Designing a minibinder for a family I36 peptidase inhibitor

The target is a family I36 peptidase inhibitor from Sinosporangium, or possibly one domain of it.

Target sequence: MKLKKWAGMFSAATLLTAGALAGMAGTAHAIPEQCSTTQNGPSSATSYCATGTGQHRVVVAFVHANPWIGIGVIEGPWADVGSSSTINVLGTIRHVTILKR

Starting binder: PPYRHFRFSPALMRAVRRMGTRRARRIERLMRLMQRRLGGRPSREDWREVRREYRRFQREVRREGEDESTWSEEELRMLRLLRHVYEELMRRQ

This is the structural model for those sequences.
Amino acid sequence: MKLKKWAGMFSAATLLTAGALAGMAGTAHAIPEQCSTTQNGPSSATSYCATGTGQHRVVVAFVHANPWIGIGVIEGPWADVGSSSTINVLGTIRHVTILKR
Amino acid sequence: PPYRHFRFSPALMRAVRRMGTRRARRIERLMRLMQRRLGGRPSREDWREVRREYRRFQREVRREGEDESTWSEEELRMLRLLRHVYEELMRRQ
Repeated sequence: MKLKKWAGMFSAATLLTAGALAGMAGTAHAIPEQCSTTQNGPSSATSYCATGTGQHRVVVAFVHANPWIGIGVIEGPWADVGSSSTINVLGTIRHVTILKR
Repeated sequence: PPYRHFRFSPALMRAVRRMGTRRARRIERLMRLMQRRLGGRPSREDWREVRREYRRFQREVRREGEDESTWSEEELRMLRLLRHVYEELMRRQ
């Protein structure tokens, strides 16, 4: 009997916190979450996001195969959460990151 | 020309601009400078100017972002990308 009353009080406080977070999520727009980037090989990379909403894309910095061209920065296609974004470049990838929207 | 053709893609530049923060604008300004000076046939003066401006940028970032918890994840990703590109360019000048 007494333990149930105390559990109810904790539950009410939790609900208030959840309400506030839901409000913030609605105004911040959906963001892909649980994201990873993978370099599939020296010239290929992928981004993937498992949860959330919205879109993501892989971004790479790479050294071009033609040494006189030097460094490039390019993006893969926009992909939905649950789908992958993959890029292949004519060179060697040095850095992989992700854009979200 | 058969020279270095460094550039940030237009889509990336737009993404940085859309972030709309003062930090994002500083990142974008440095990216535009690097592209302008190093995108063709950079002279010794161009390399020197880019190094000078990058050091200035680093000092500004340190002053504003000594507590990295105030930077958004997106801002930090772009800062890291910019740093990696700069370092690679300097290795290859």

Every structure described here, and every gain, loss or lack of change, is a computational estimate and has not been measured.

1. What does L12F+H84D+V85I do to the starting binder, our first baseline? Result: The combination is predicted to be severely damaging. In the baseline, binder L12 rests against target L99 and makes a backbone hydrogen bond to target E75, H84 lies against target H95, and V85 grazes target A61, I71 and V73. The variant cannot be placed reliably, so we cannot tell whether added bulk or the new negative charge is responsible.

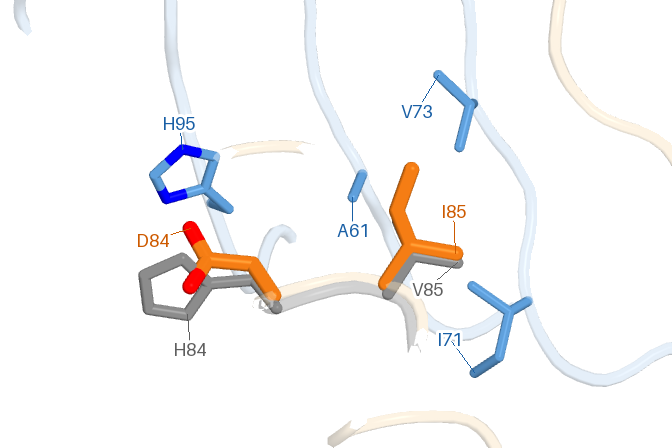
V85I and H84D, laid onto the earlier pose near target A61, I71, V73 and H95, with old side chains gray, new ones orange and target residues blue. Throughout, dashed lines are the polar contacts of just the one model drawn; the text goes by what most predictions agree on, which may be fewer bonds.

2. How does the binder respond to E73V+R77Y+R92L, all in its fourth helix? Result: Heavy damage is predicted. Binder E73 only skims target K100, but R77 touches target I98 and hydrogen-bonds to its backbone, and R92 leans on target I71. All three charges give way to uncharged, greasier groups. No trustworthy complex emerges, and no substitution can be singled out.

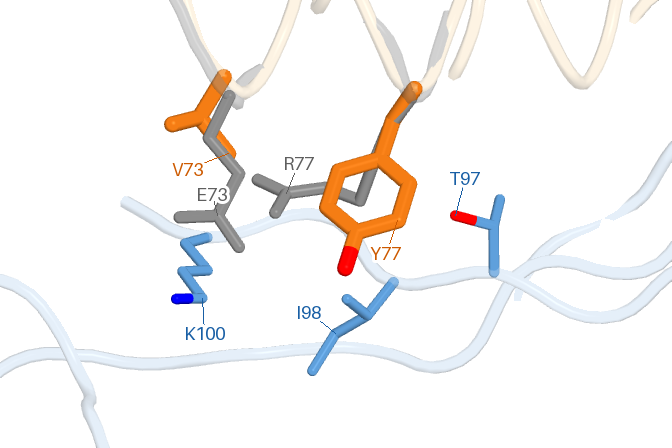
R77Y and E73V, laid onto the earlier pose beside target T97, I98 and K100.

3. What happens when F6M+F8Y+V85I alters the binder's first strand and fourth helix together? Result: This is predicted to be strongly damaging. M6 keeps only a trace of the contact F6 had with target I71. Yet Y8 still meets target V73, I85 now presses against it, and binder R7 gains a backbone hydrogen bond to it. Looser contact at position 6 may matter, but these changes hardly explain so large a loss.

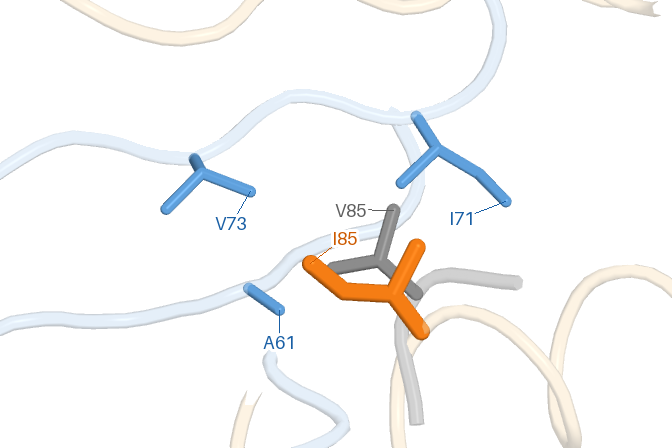
V85I beside target A61, I71 and V73.

4. What is the effect of R4V, in the loop at the start of the binder? Result: It is predicted to be damaging, though less so than the preceding rounds. R4 brushes target W68 and I69, whereas the shorter valine holds no lasting contact. The binder shifts, and its H5 gains a backbone hydrogen bond to target I71. The contacts offer no clear reason for the decline.

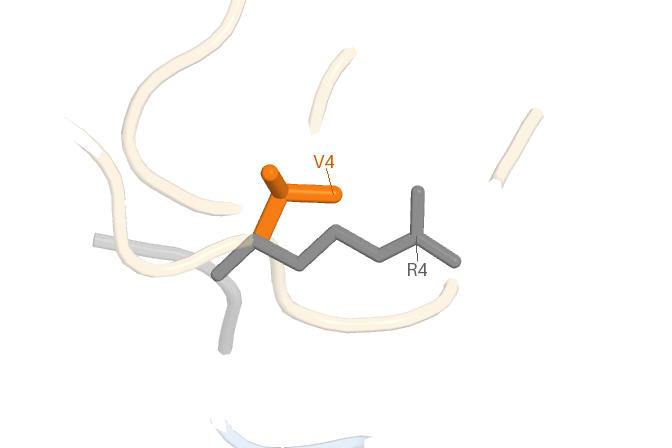
R4V, with the old binder laid onto the new pose and no target residue near enough to draw.

5. And what of R4A+S9E+L81A? Result: The prediction is severely damaging. Originally, binder S9 hydrogen-bonds to target E75 and L81 sits against target H95. The variant docks differently: A4 lies by target V73 and E75, while E9 and A81 move to target W68. A glutamate facing E75 would be repelled, and alanine offers less surface than leucine, so either could have unsettled the original arrangement.

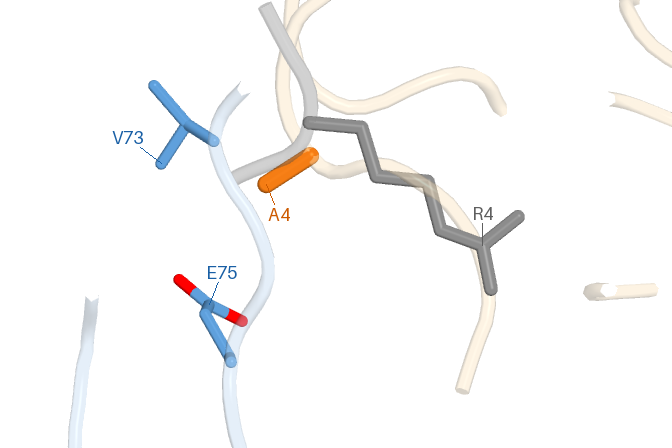
R4A near target V73 and E75, with the old binder laid onto the new pose.

6. What follows from R77K, which exchanges one positive side chain for another? Result: It is predicted to be highly damaging, and the binder's placement becomes uncertain. Arginine touches target I98 and hydrogen-bonds to its backbone, despite the nearby positive charge of target K100. Lysine keeps that repulsion and may reproduce the bond poorly. Charge alone evidently does not describe what this position contributes.

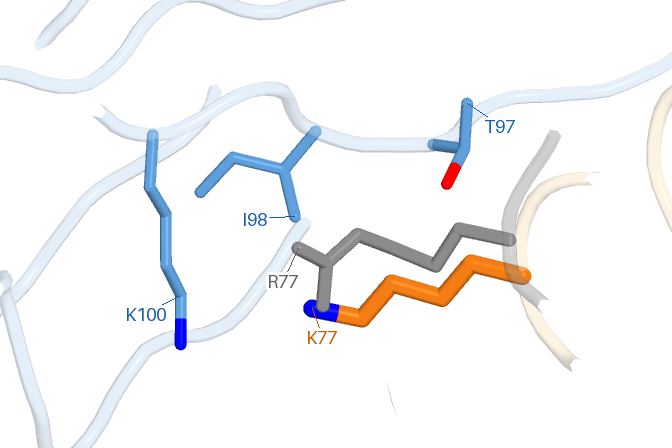
R77K beside target T97, I98 and K100.

7. How does H84T, in the binder's fourth helix, fare? Result: It is predicted to be strongly advantageous and becomes the baseline. Histidine simply lies against target H95. Threonine hydrogen-bonds to it and touches target R94 as well, although binder E88 loses contact with target V63. A compact side chain carrying both a hydroxyl and a methyl group seems well matched to this partly polar patch.

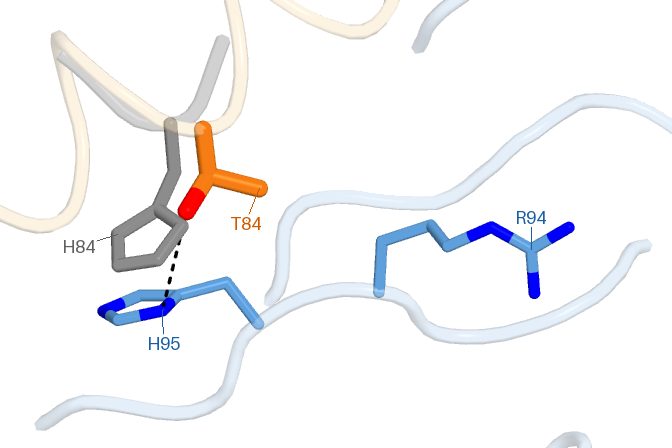
H84T beside target R94 and H95.

8. With T84 in place, what does E74N do? Result: This substitution is predicted to be advantageous and is carried forward. Binder E74 has no persistent partner, but N74 rests on target L99 and hydrogen-bonds to the backbone of target K100. Unlike a carboxylate, an amide can donate hydrogen bonds as well as accept them. The binder also shifts: L12 and A15 leave target L99, R77 escapes the charge of target K100, and H5 and R7 form backbone hydrogen bonds along target I71 and V73. This strand pairing may share the credit.

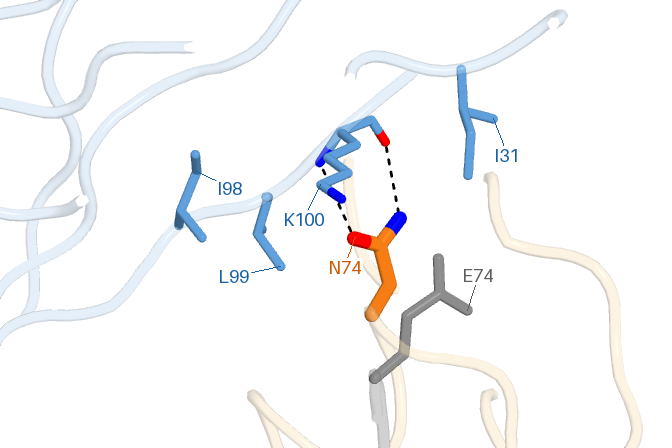
E74N among target I31, I98, L99 and K100.

9. Where does H5N+F6N+M78Q take the design? Result: It is predicted to be very damaging. Binder residue 5 trades its backbone bond to target I71 for contact with target I69. F6 covers target I71 and V73, but N6 engages nothing consistently, and Q78 retains little of methionine's contact with target L99. Elsewhere, binder R77 again approaches the charge of target K100. Polar amides probably serve these hydrophobic surfaces poorly, though the three effects cannot be separated.

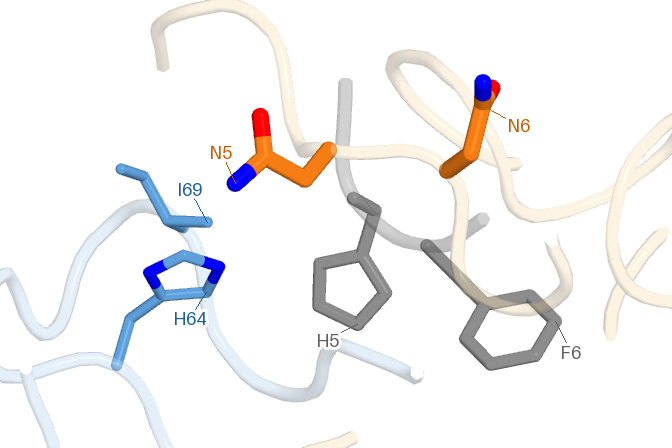
H5N and F6N near target H64 and I69, with the old binder laid onto the new pose.

10. What about H5T by itself, in the binder's first strand? Result: It is predicted to be tolerated, with no real change, and the baseline stays. Threonine makes the same backbone hydrogen bond to target I71 as histidine. That bond uses main-chain atoms and threonine is comfortable in strands, which plausibly explains why the ring is dispensable.

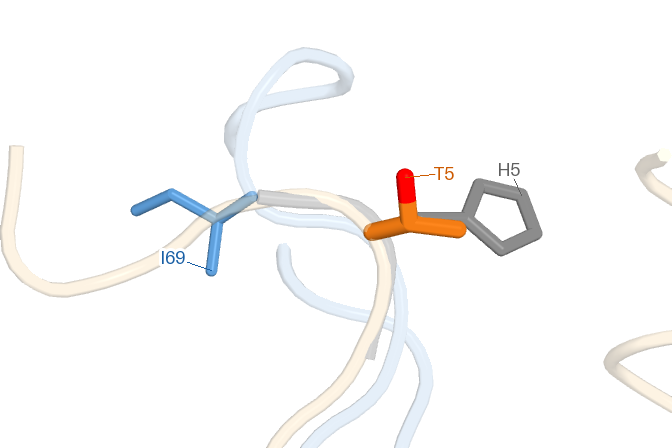
H5T beside target I69.

11. What comes of P2A+S9V+E88Q? Result: A severely damaging effect is predicted, with no dependable docking. Binder P2 has no regular partner. S9, however, pairs with the backbone of target V73, touches target I74 and hydrogen-bonds to target E75, while E88 forms a salt bridge with target R94. Valine lacks the hydroxyl and glutamine lacks the charge, making both plausible but unproven causes.

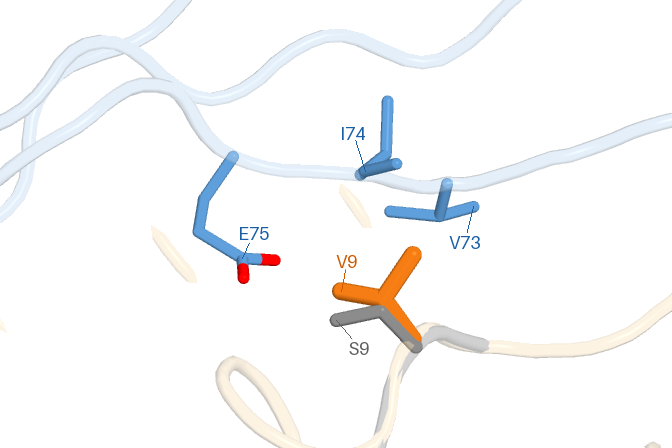
S9V, laid onto the earlier pose beside target V73, I74 and E75.

12. What does R92W do, near the end of the binder's last helix? Result: Tryptophan is predicted to be tolerated, leaving the design about level, and is not adopted. Arginine lies against target V63 and I71, close to the like charge of target R94. Tryptophan removes that charge and lies against target G70 and I71. The extra aromatic surface brings no evident benefit.

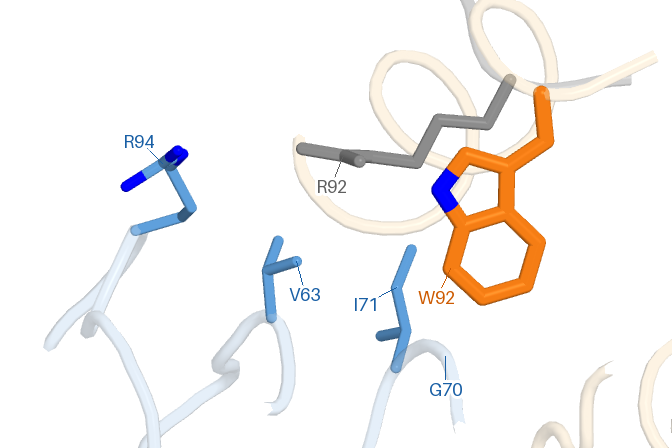
R92W among target V63, G70, I71 and R94.

13. And R92I at the same position? Result: This too is predicted to be tolerated, and the baseline keeps arginine. Isoleucine retains the contact with target I71, gives up target V63 and removes the repulsion from target R94. With such different side chains performing alike, position 92 appears to ask little in size or charge.

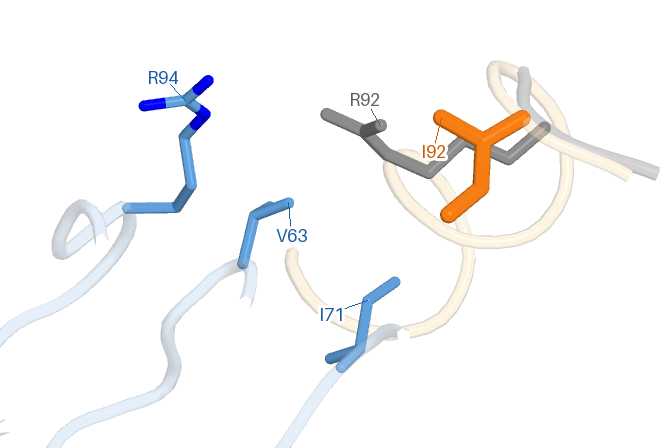
R92I near target V63, I71 and R94.

14. How does F6L+R77N+R80E compare with the baseline? Result: The set is predicted to be advantageous, and all three substitutions are kept. L6 stays on target I71 but lets go of V73. Binder R77, which by now hydrogen-bonds to target T97 and touches I98, becomes an asparagine that touches T97 and bonds to the I98 backbone. Position 80 merely grazes target H95 before and after. Binder L81 gains target V59 and T97, and E88 gains target I71. Closer seating of the helix, or less positive charge facing a basic stretch of the target, could explain the gain, but no substitution is isolated.

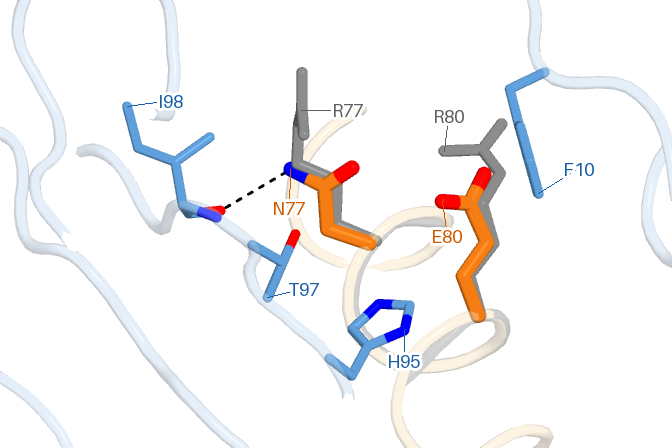
R77N and R80E near target F10, H95, T97 and I98, with the old binder laid onto the new pose.

15. What is the outcome of E66L+E73S+R92H? Result: The trio is predicted to be tolerated, without a gain, and is set aside. Binder loop residue 66 only skims target K2, and as leucine also skims target K5. S73 gives up the salt bridge E73 made with target K100, although binder N74 gains contact with that lysine. H92 loses the faint contacts arginine had with target V63 and I71. The salt bridge seems dispensable, or its loss is offset.

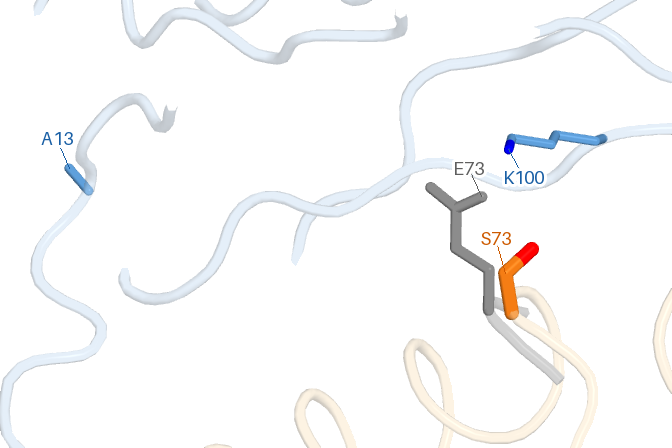
E73S beside target A13 and K100.

16. What happens with R41N+N77Y+E80N? Result: These are predicted to be tolerated, with little difference, so the baseline stands. Binder loop residue 41 has no sustained target contact in either form. Y77 rests against target I98, losing asparagine's backbone bond and its contact with target T97, while N80 meets target W6 in place of a glancing contact with H95. Tyrosine also appeared in the damaging round 2, so its effect probably depends on the surrounding residues, or the other substitutions caused that loss.

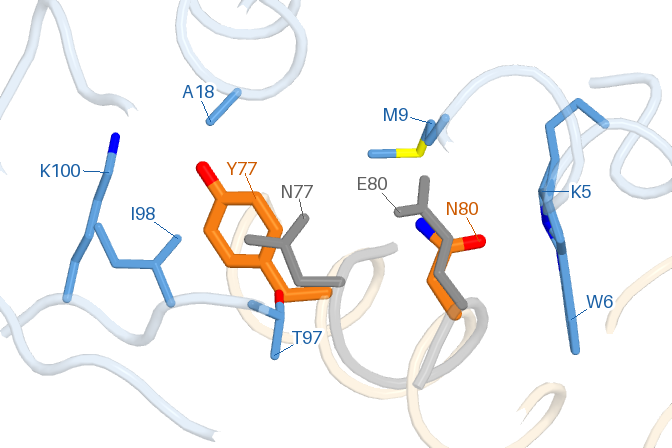
N77Y and E80N among target K5, W6, T97, I98 and K100.

The best design overall comes from round 14. It carries F6L+E74N+R77N+R80E+H84T and is predicted to be far better than the start, with a confidently modelled interface.

Final binder: PPYRHLRFSPALMRAVRRMGTRRARRIERLMRLMQRRLGGRPSREDWREVRREYRRFQREVRREGEDESTWSENELNMLELLRTVYEELMRRQ

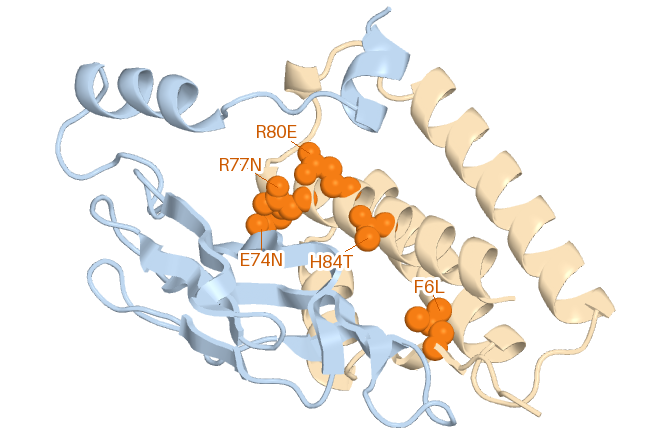
The whole final complex, with the target pale blue, the binder pale orange and side chains that differ from the start as orange spheres.

What, then, does this target want? The predictions favor a binder strand whose backbone, at positions 5, 7 and 9, pairs with target I71 and V73. They favor hydrophobic side chains at binder positions 6, 8, 12, 78, 81 and 89, covering target V59, I71, V73 and L99. Binder V61, L79 and R83 add contacts to the target helix at W6 and A7, though these positions were never varied.

Along the fourth helix, the predictions favor compact polar side chains. The clearest evidence is for threonine at 84, bonding to target H95, and asparagine at 74, bonding to the target K100 backbone. Asparagine at 77 reaches the target I98 backbone, though tyrosine can stand in alongside other changes. Serine at 9 for target E75 and glutamate at 88 for target R94 look worth keeping, while position 92 is permissive and position 5 accepts threonine.

The predictions argue against lysine at 77 and valine at 4, each damaging alone in the starting design. Less certainly, since they were tried only in combinations, they discourage polar replacements at 6 and 78, losing the hydroxyl at 9 and neutralizing 88.